Engineer: The target is a bacterial DUF3223 domain-containing protein, and the binder is an 85-residue helical minibinder.

Target sequence: MARGRPVILKTRSFDKKGDASKYFAEMLNRYRPGETVSEEDALDLASLLERHPESVEKIGDGIHHFEVQAADYATQCFRVVRLDGTWDKFSYHTCISTEPALVD

Starting binder: GLSLKEKIEAFKKRFYRFKANPFSPEYEVQDEELESLMSQLDLLFSIVFNTYPDEEDPLFQKYYRILQKLLREYRRLLRAVRNAQ

Here is the predicted structure of the unmutated complex.
Amino acid sequence: MARGRPVILKTRSFDKKGDASKYFAEMLNRYRPGETVSEEDALDLASLLERHPESVEKIGDGIHHFEVQAADYATQCFRVVRLDGTWDKFSYHTCISTEPALVD
Amino acid sequence: GLSLKEKIEAFKKRFYRFKANPFSPEYEVQDEELESLMSQLDLLFSIVFNTYPDEEDPLFQKYYRILQKLLREYRRLLRAVRNAQ
């Protein structure tokens, strides 16, 4: 098998997808549904969201902030709140799993 | 409780049932089913990372690859369903 690809964000890099997954799982677990993500964590989330295959649609007119909301199976997930006040949720696993279009 | 393998098989059964006929009368709102499937798939990813913290573990690689394939299929289905609405 080819070696695993790192996860490279504007704000930080992870050698393996598992490291990125742990980082964002721990970030998510610091919040409860209804809470706003800190400005510091939001930088990492904004960089991560750019990897999402639907990033253009998720970001829309621009990112205002991030929140955490409840999800099925007694879980929670991040959501992006746009400048126009609309919002959408997104999966950080989808962001991590999606490979950038071109690397070397 | 169910093993990871059994949890994945339960997801597959549910996912492929929906995929076979997304507009079946049993699904009142397709977007609600799609969102629930995504939440279940996200939970499975978290379970894989928690169960096999070593990415070099062959069992991690096996299950992560399975979930990545399911995620790709899910995303194709999501686009197809939304385009048909």
């Amino acid at each position: 098998m080819a070696r695993g690809r790192p996860v490279i964000l504007k704000t930080r890099s992870f050698d393996k997808k598992g490291d990125a997954s742990k980082y964002f799982a721990e970030m998510l677990n610091r919040y409860r549904p209804g809470e706003t993500v800190s400005e510091e964590d939001a930088l990492d989330l904004a960089s991560l969201l750019e990897r999402h295959p639907e990033s253009v649609e998720k970001i829309g007119d621009g990112i205002h902030h991030f929140e955490v909301q409840a999800a099925d199976y007694a879980t929670q997930c991040f959501r992006v709140v746009r400048l126009d006040g609309t919002w959408d949720k997104f999966s950080y696993h989808t962001c991590i799993s999606t490979e950038p279009a071109l690397v070397d | 409780g169910l093993s990871l393998k059994e949890k994945i098989e339960a997801f597959k059964k549910r996912f492929y049932r929906f995929k076979a006929n997304p507009f079946s009368p049993e699904y009142e709102v397709q977007d609600e089913e799609l969102e629930s499937l995504m939440s279940q798939l996200d939970l499975l990813f978290s379970i894989v990372f928690n169960t096999y913290p070593d990415e070099e573990d062959p069992l991690f690689q096996k299950y992560y690859r399975i979930l990545q394939k399911l995620l790709r299929e899910y995303r194709r289905l999501l686009r197809a369903v939304r385009n048909a609405q």

Where does the binder sit?

Analyst: Its second and third helices cover a site that includes the target's helical residues K17, G18, S21, H93 and T94, strand residues D72 and K89, and loop residues P53 and Y73. The structures are models, so every effect on binding is a prediction rather than a measurement.

Engineer: In binder helix 2, F49 rests against target K17, G18, S21 and H93. What does F49R do?

Analyst: It is predicted to weaken binding greatly, and the starting design remains the current lead. The variant has no reliable pose. Arginine probably fits poorly where a flat ring lay, and brings positive charge near target K17.

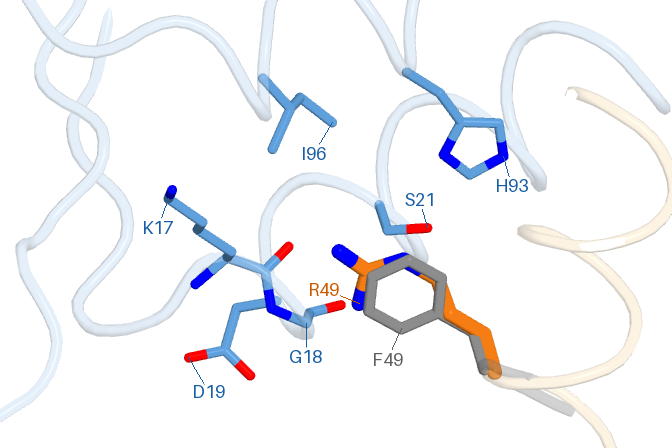
F49R is overlaid on the earlier pose, with the old side chain gray, the new one orange and target residues, including K17, G18, S21 and H93, blue. Only one of the repeated predictions is pictured each time, with dashes for its possible hydrogen bonds; the description keeps to bonds found in a majority of the models.

Engineer: What about S39D/F45M in helix 2? Binder S39 touches target D72, and F45 lies against target H93.

Analyst: Much weaker binding is predicted, with no dependable placement. Charge repulsion at target D72 or loss of the ring beside H93 could be responsible, but this pair cannot separate them.

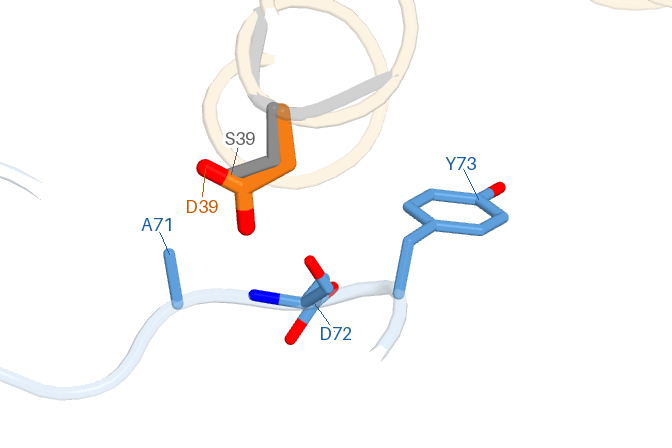
S39D is overlaid on the earlier pose beside target A71, D72 and Y73.

Engineer: E35W/S39V changes that serine along with helix 2's E35, which forms a salt bridge with target K89.

Analyst: This pair is predicted to weaken binding sharply, and its pose is uncertain. Tryptophan cannot keep the salt bridge, and branched valine may suit the helix poorly, so either mutation could contribute.

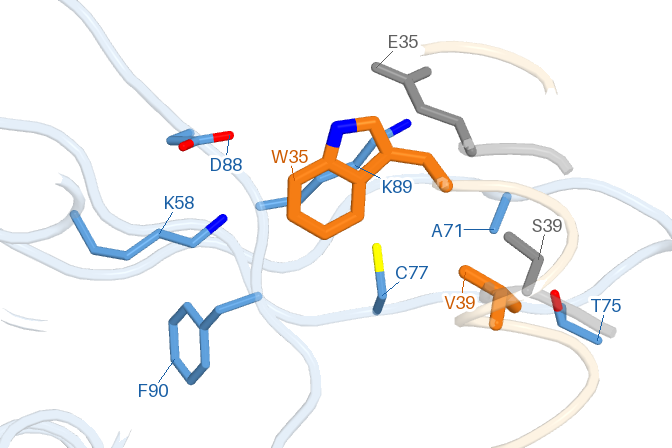
E35W/S39V is shown with target residues including A71, T75 and K89.

Engineer: Binder M38, also in helix 2, only grazes target S91 and T94. How does M38I fare?

Analyst: It is predicted to weaken binding severely, leaving no trustworthy pose. Such faint contacts don't explain the loss, though isoleucine's branching may be harder to accommodate than flexible methionine.

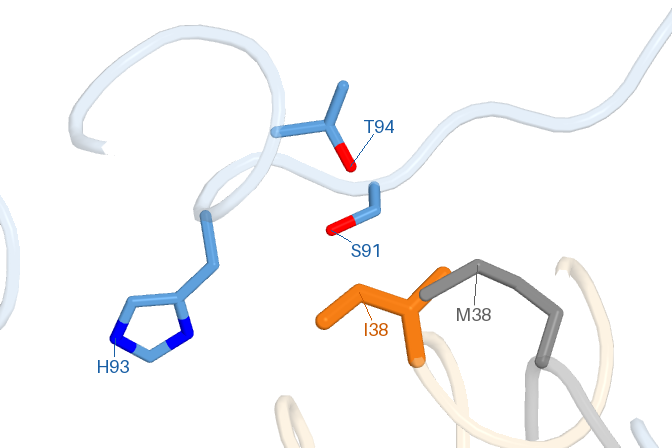
M38I is shown near target S91, H93 and T94.

Engineer: E35D shortens the binder's acidic side chain that pairs with target K89. What follows?

Analyst: The mutation is predicted to strengthen binding greatly, and this variant becomes the current lead. D35 keeps both the packing and the salt bridge with target K89, while binder E56 gains contact with target R3. The shorter side chain may hold the charge pair with less freedom, though the contacts hardly explain so large an effect.

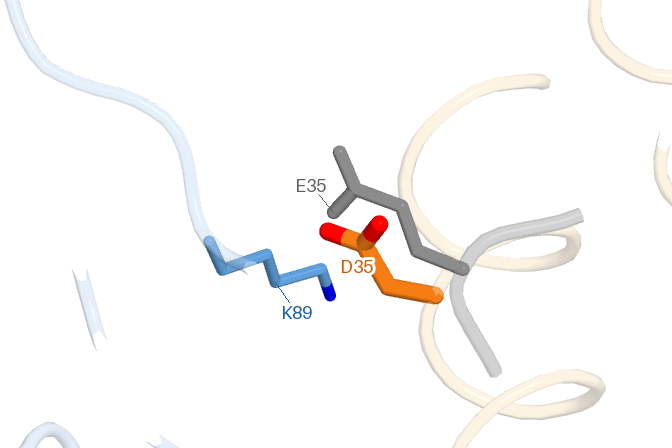
E35D is shown with target K89.

Engineer: In helix 3, binder R75 touches target P53. What happens on adding R75F?

Analyst: Stronger binding is predicted, so R75F joins E35D in the current lead. F75 lies against target H52, P53, E54 and T94, and binder M38 settles against target S91. The ring probably covers this patch better than a flexible, charged chain.

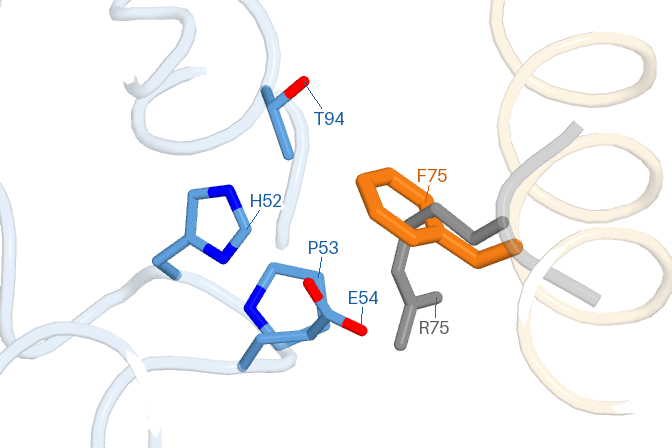
R75F is shown among target H52, P53, E54 and T94.

Engineer: Next is Q40F/I47A in helix 2. Binder Q40 touches and hydrogen-bonds to target Y73, while I47 has no lasting target contact.

Analyst: Together they are predicted to strengthen binding, and both are carried forward. F40 gives up the hydrogen bond but stays against target Y73, and A47 makes no steady contact. Binder L43 gains target T75, and binder F45 gains target S97. Aromatic packing or a small resettling of the helix may help, but neither mutation can take the credit alone.

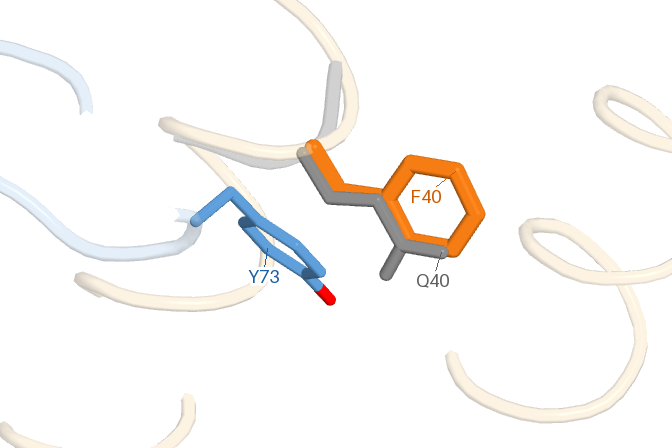
Q40F is shown beside target Y73.

Engineer: In the current lead, the binder's loop residue E56 only brushes target R3. What does E56F do?

Analyst: It is predicted to weaken binding greatly, with no reliable pose. That light contact explains little, but the acid may offer longer-range attraction to target R3 or keep the loop well solvated.

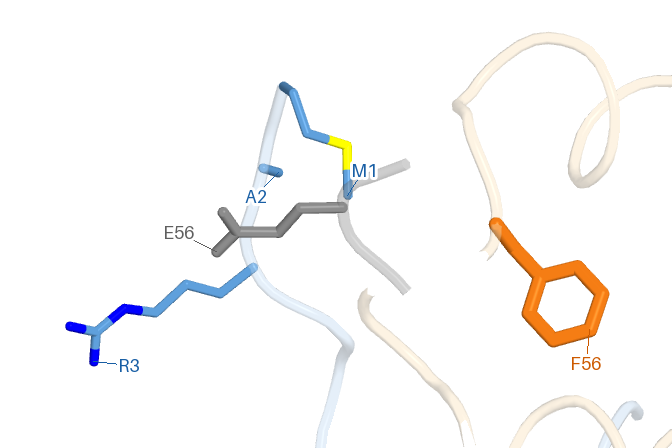
E56F is overlaid on the earlier pose near target M1, A2 and R3.

Engineer: From helix 1, binder R14 hydrogen-bonds to target Y73. How about R14F?

Analyst: Predicted binding weakens sharply, and the binder cannot be placed with confidence. Phenylalanine cannot supply that hydrogen bond, which plausibly contributes.

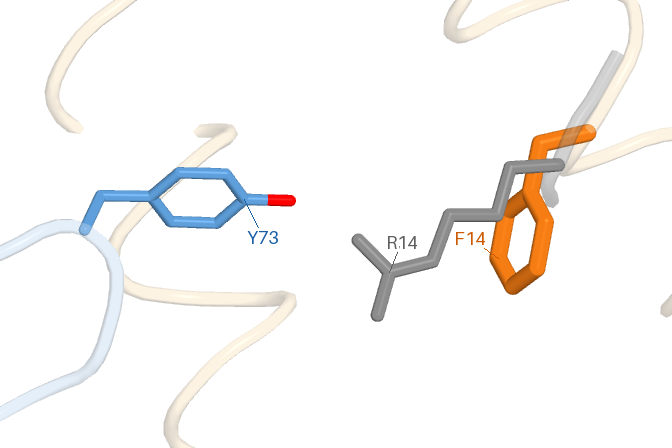
R14F is overlaid on the earlier pose beside target Y73.

Engineer: R14I/F49Q replaces both that partner of target Y73 and the binder ring over target K17, G18, S21 and H93.

Analyst: The combination is predicted to weaken binding greatly. I14 has no steady target contact, and Q49 trades the ring's packing for a hydrogen bond to target S21. Binder S36 gains a hydrogen bond to target Y73. These polar contacts apparently cannot replace what is lost, although each mutation's share is unknown.

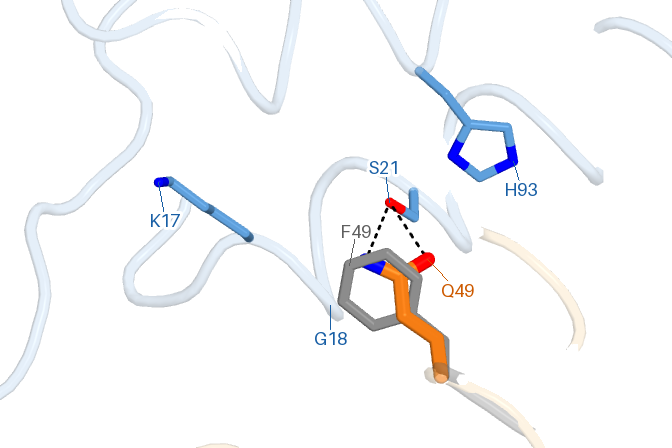
F49Q is shown with target K17, G18, S21 and H93.

Engineer: And S39M/R72I? Binder S39 now touches target D72 and Y73, while binder R72, in helix 3, has no persistent target contact.

Analyst: This variant is predicted to weaken binding, so the current lead stands. M39 reaches target A71 and C77 as well as D72 and Y73, and I72 remains unengaged. Binder S36 gains a hydrogen bond to target Y73, but binder L43 loses target T75. Extra bulk may disturb neighboring packing, though R72I could also matter.

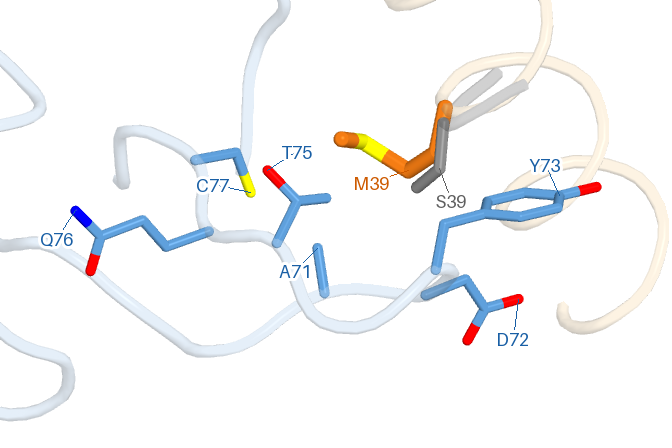
S39M is shown with target residues including A71, D72, Y73 and C77.

Engineer: Binder L78 in helix 3 makes only glancing contact with target E54. What about L78V?

Analyst: Predicted binding is essentially unchanged, and the current lead keeps leucine. V78 also just skims target E54, suggesting that this position contributes little.

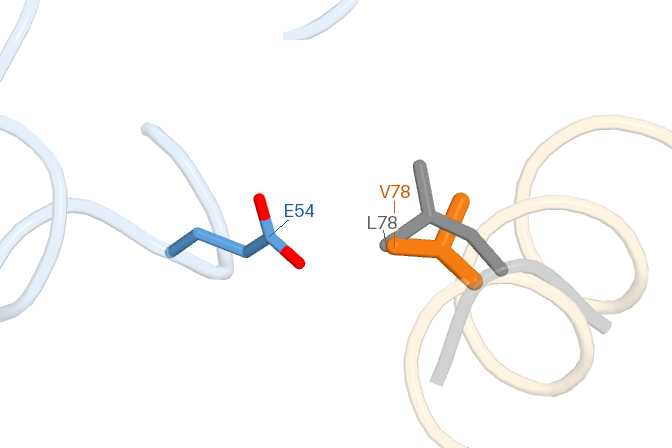
L78V is shown near target E54.

Engineer: Further along that helix, binder R82 forms a salt bridge with target E54. What does R82A do?

Analyst: It is predicted to leave binding about the same and is not adopted. A82 has no stable target contact. The lost bridge may be worth little because water competes for both charges.

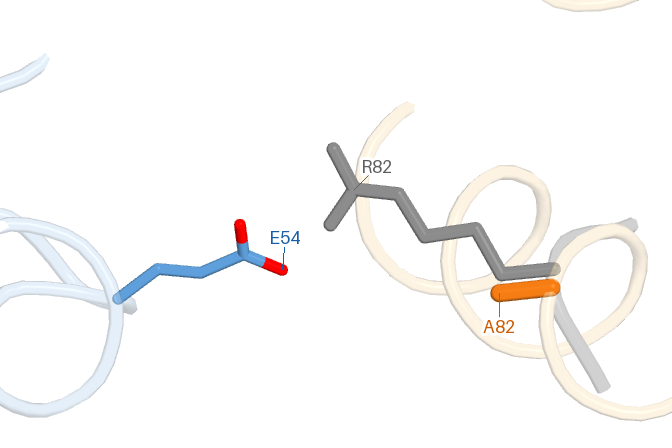
R82A is shown with target E54.

Engineer: In helix 2, binder D42 hydrogen-bonds to target S91 and rests against H93. How does D42N compare?

Analyst: No real change in binding is predicted, so D42 stays. N42 preserves both interactions, which suggests that shape and hydrogen bonding matter more here than charge.

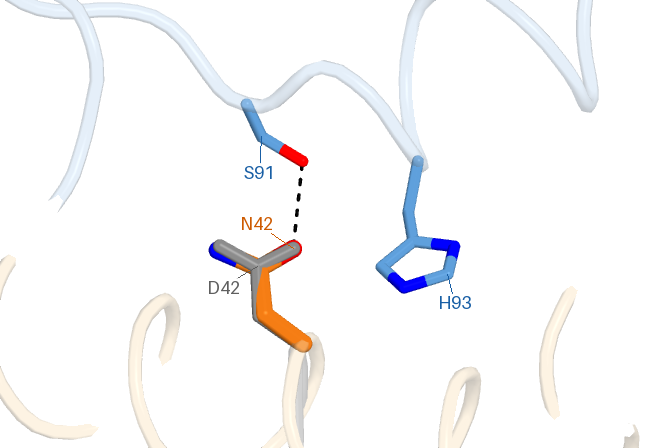
D42N is shown beside target S91 and H93.

Engineer: What about S39D alone, at the binder serine touching target D72 and Y73?

Analyst: Binding is predicted to hold steady, and the current lead keeps serine. D39 touches target A71, D72 and Y73, hydrogen-bonds to the D72 backbone and forms a salt bridge with target K89, but sits near D72's like charge. Binder D35 swaps its salt bridge to K89 for a backbone hydrogen bond, and binder R82 loses its bridge to target E54. Gains and losses may cancel. This casts suspicion on F45M in the earlier pair, although that variant had a different background.

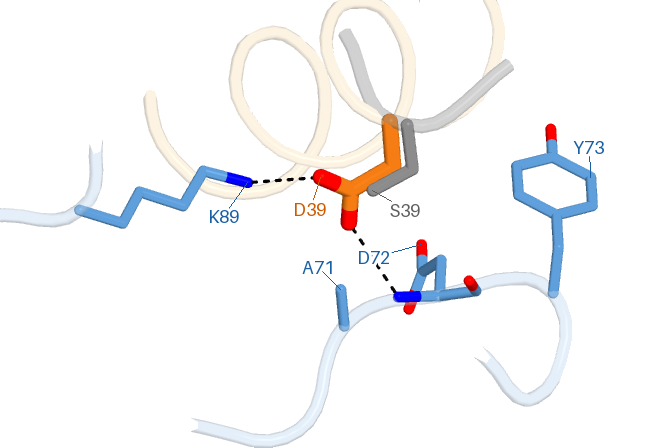
S39D is shown with target A71, D72, Y73 and K89.

Engineer: S39Y puts a ring at the same spot beside target D72 and Y73. What is the result?

Analyst: It is predicted to weaken binding and is set aside. Y39 contacts target A71, D72, Y73 and K89, but binder L43 loses target T75, as in the methionine variant. A large residue here probably disrupts the neighboring fit.

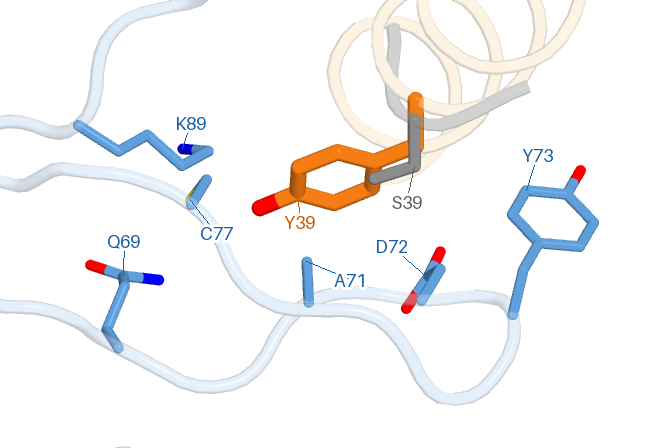
S39Y is shown with target residues including A71, D72, Y73 and K89.

Engineer: Binder F40 lies against target Y73. What happens with F40M?

Analyst: Predicted binding stays about level, so F40 remains. M40 still meets target Y73, while binder R82 loses its bridge to target E54. A nonpolar side chain seems sufficient here, with or without a ring.

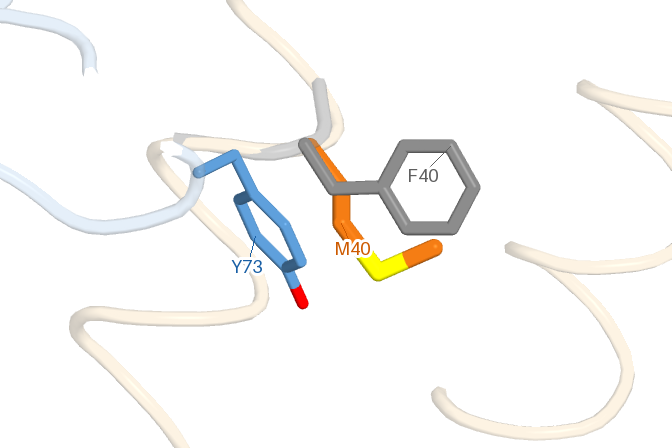
F40M is shown beside target Y73.

Engineer: Which design is best overall?

Analyst: The variant carrying E35D/Q40F/I47A/R75F. It is predicted to bind far more strongly than the start, and its interface is modeled with confidence.

Final binder: GLSLKEKIEAFKKRFYRFKANPFSPEYEVQDEELDSLMSFLDLLFSAVFNTYPDEEDPLFQKYYRILQKLLREYFRLLRAVRNAQ

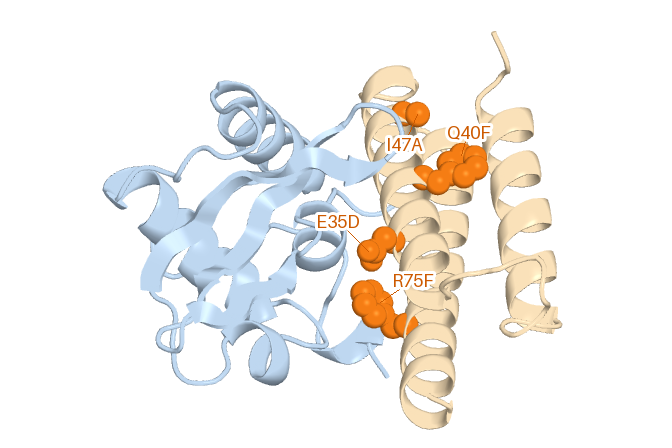
The final complex is shown with the target pale blue, the binder pale orange and side chains that differ from the start as orange spheres.

Engineer: What does this target want from a binder?

Analyst: The predictions favor nonpolar packing supported by specific polar contacts. On the binder, that means phenylalanine at 49 over target K17, G18, S21 and H93, phenylalanine at 75 against target H52, P53, E54 and T94, and probably the ring at 45 beside target H93. Target Y73 is served by the binder's R14 hydrogen bond, L43, and phenylalanine or methionine at 40. Aspartate is preferred at binder position 35, facing target K89, while aspartate or asparagine works at 42, facing target S91.

They also favor keeping binder M38 and E56, despite their modest contacts, and a small residue at 39. Binder positions 78 and 82 tolerate the smaller side chains tried. The changes to avoid are bulk at 39, isoleucine at 38, polar or charged replacements at 49, and hydrophobic replacements at 14 or 56.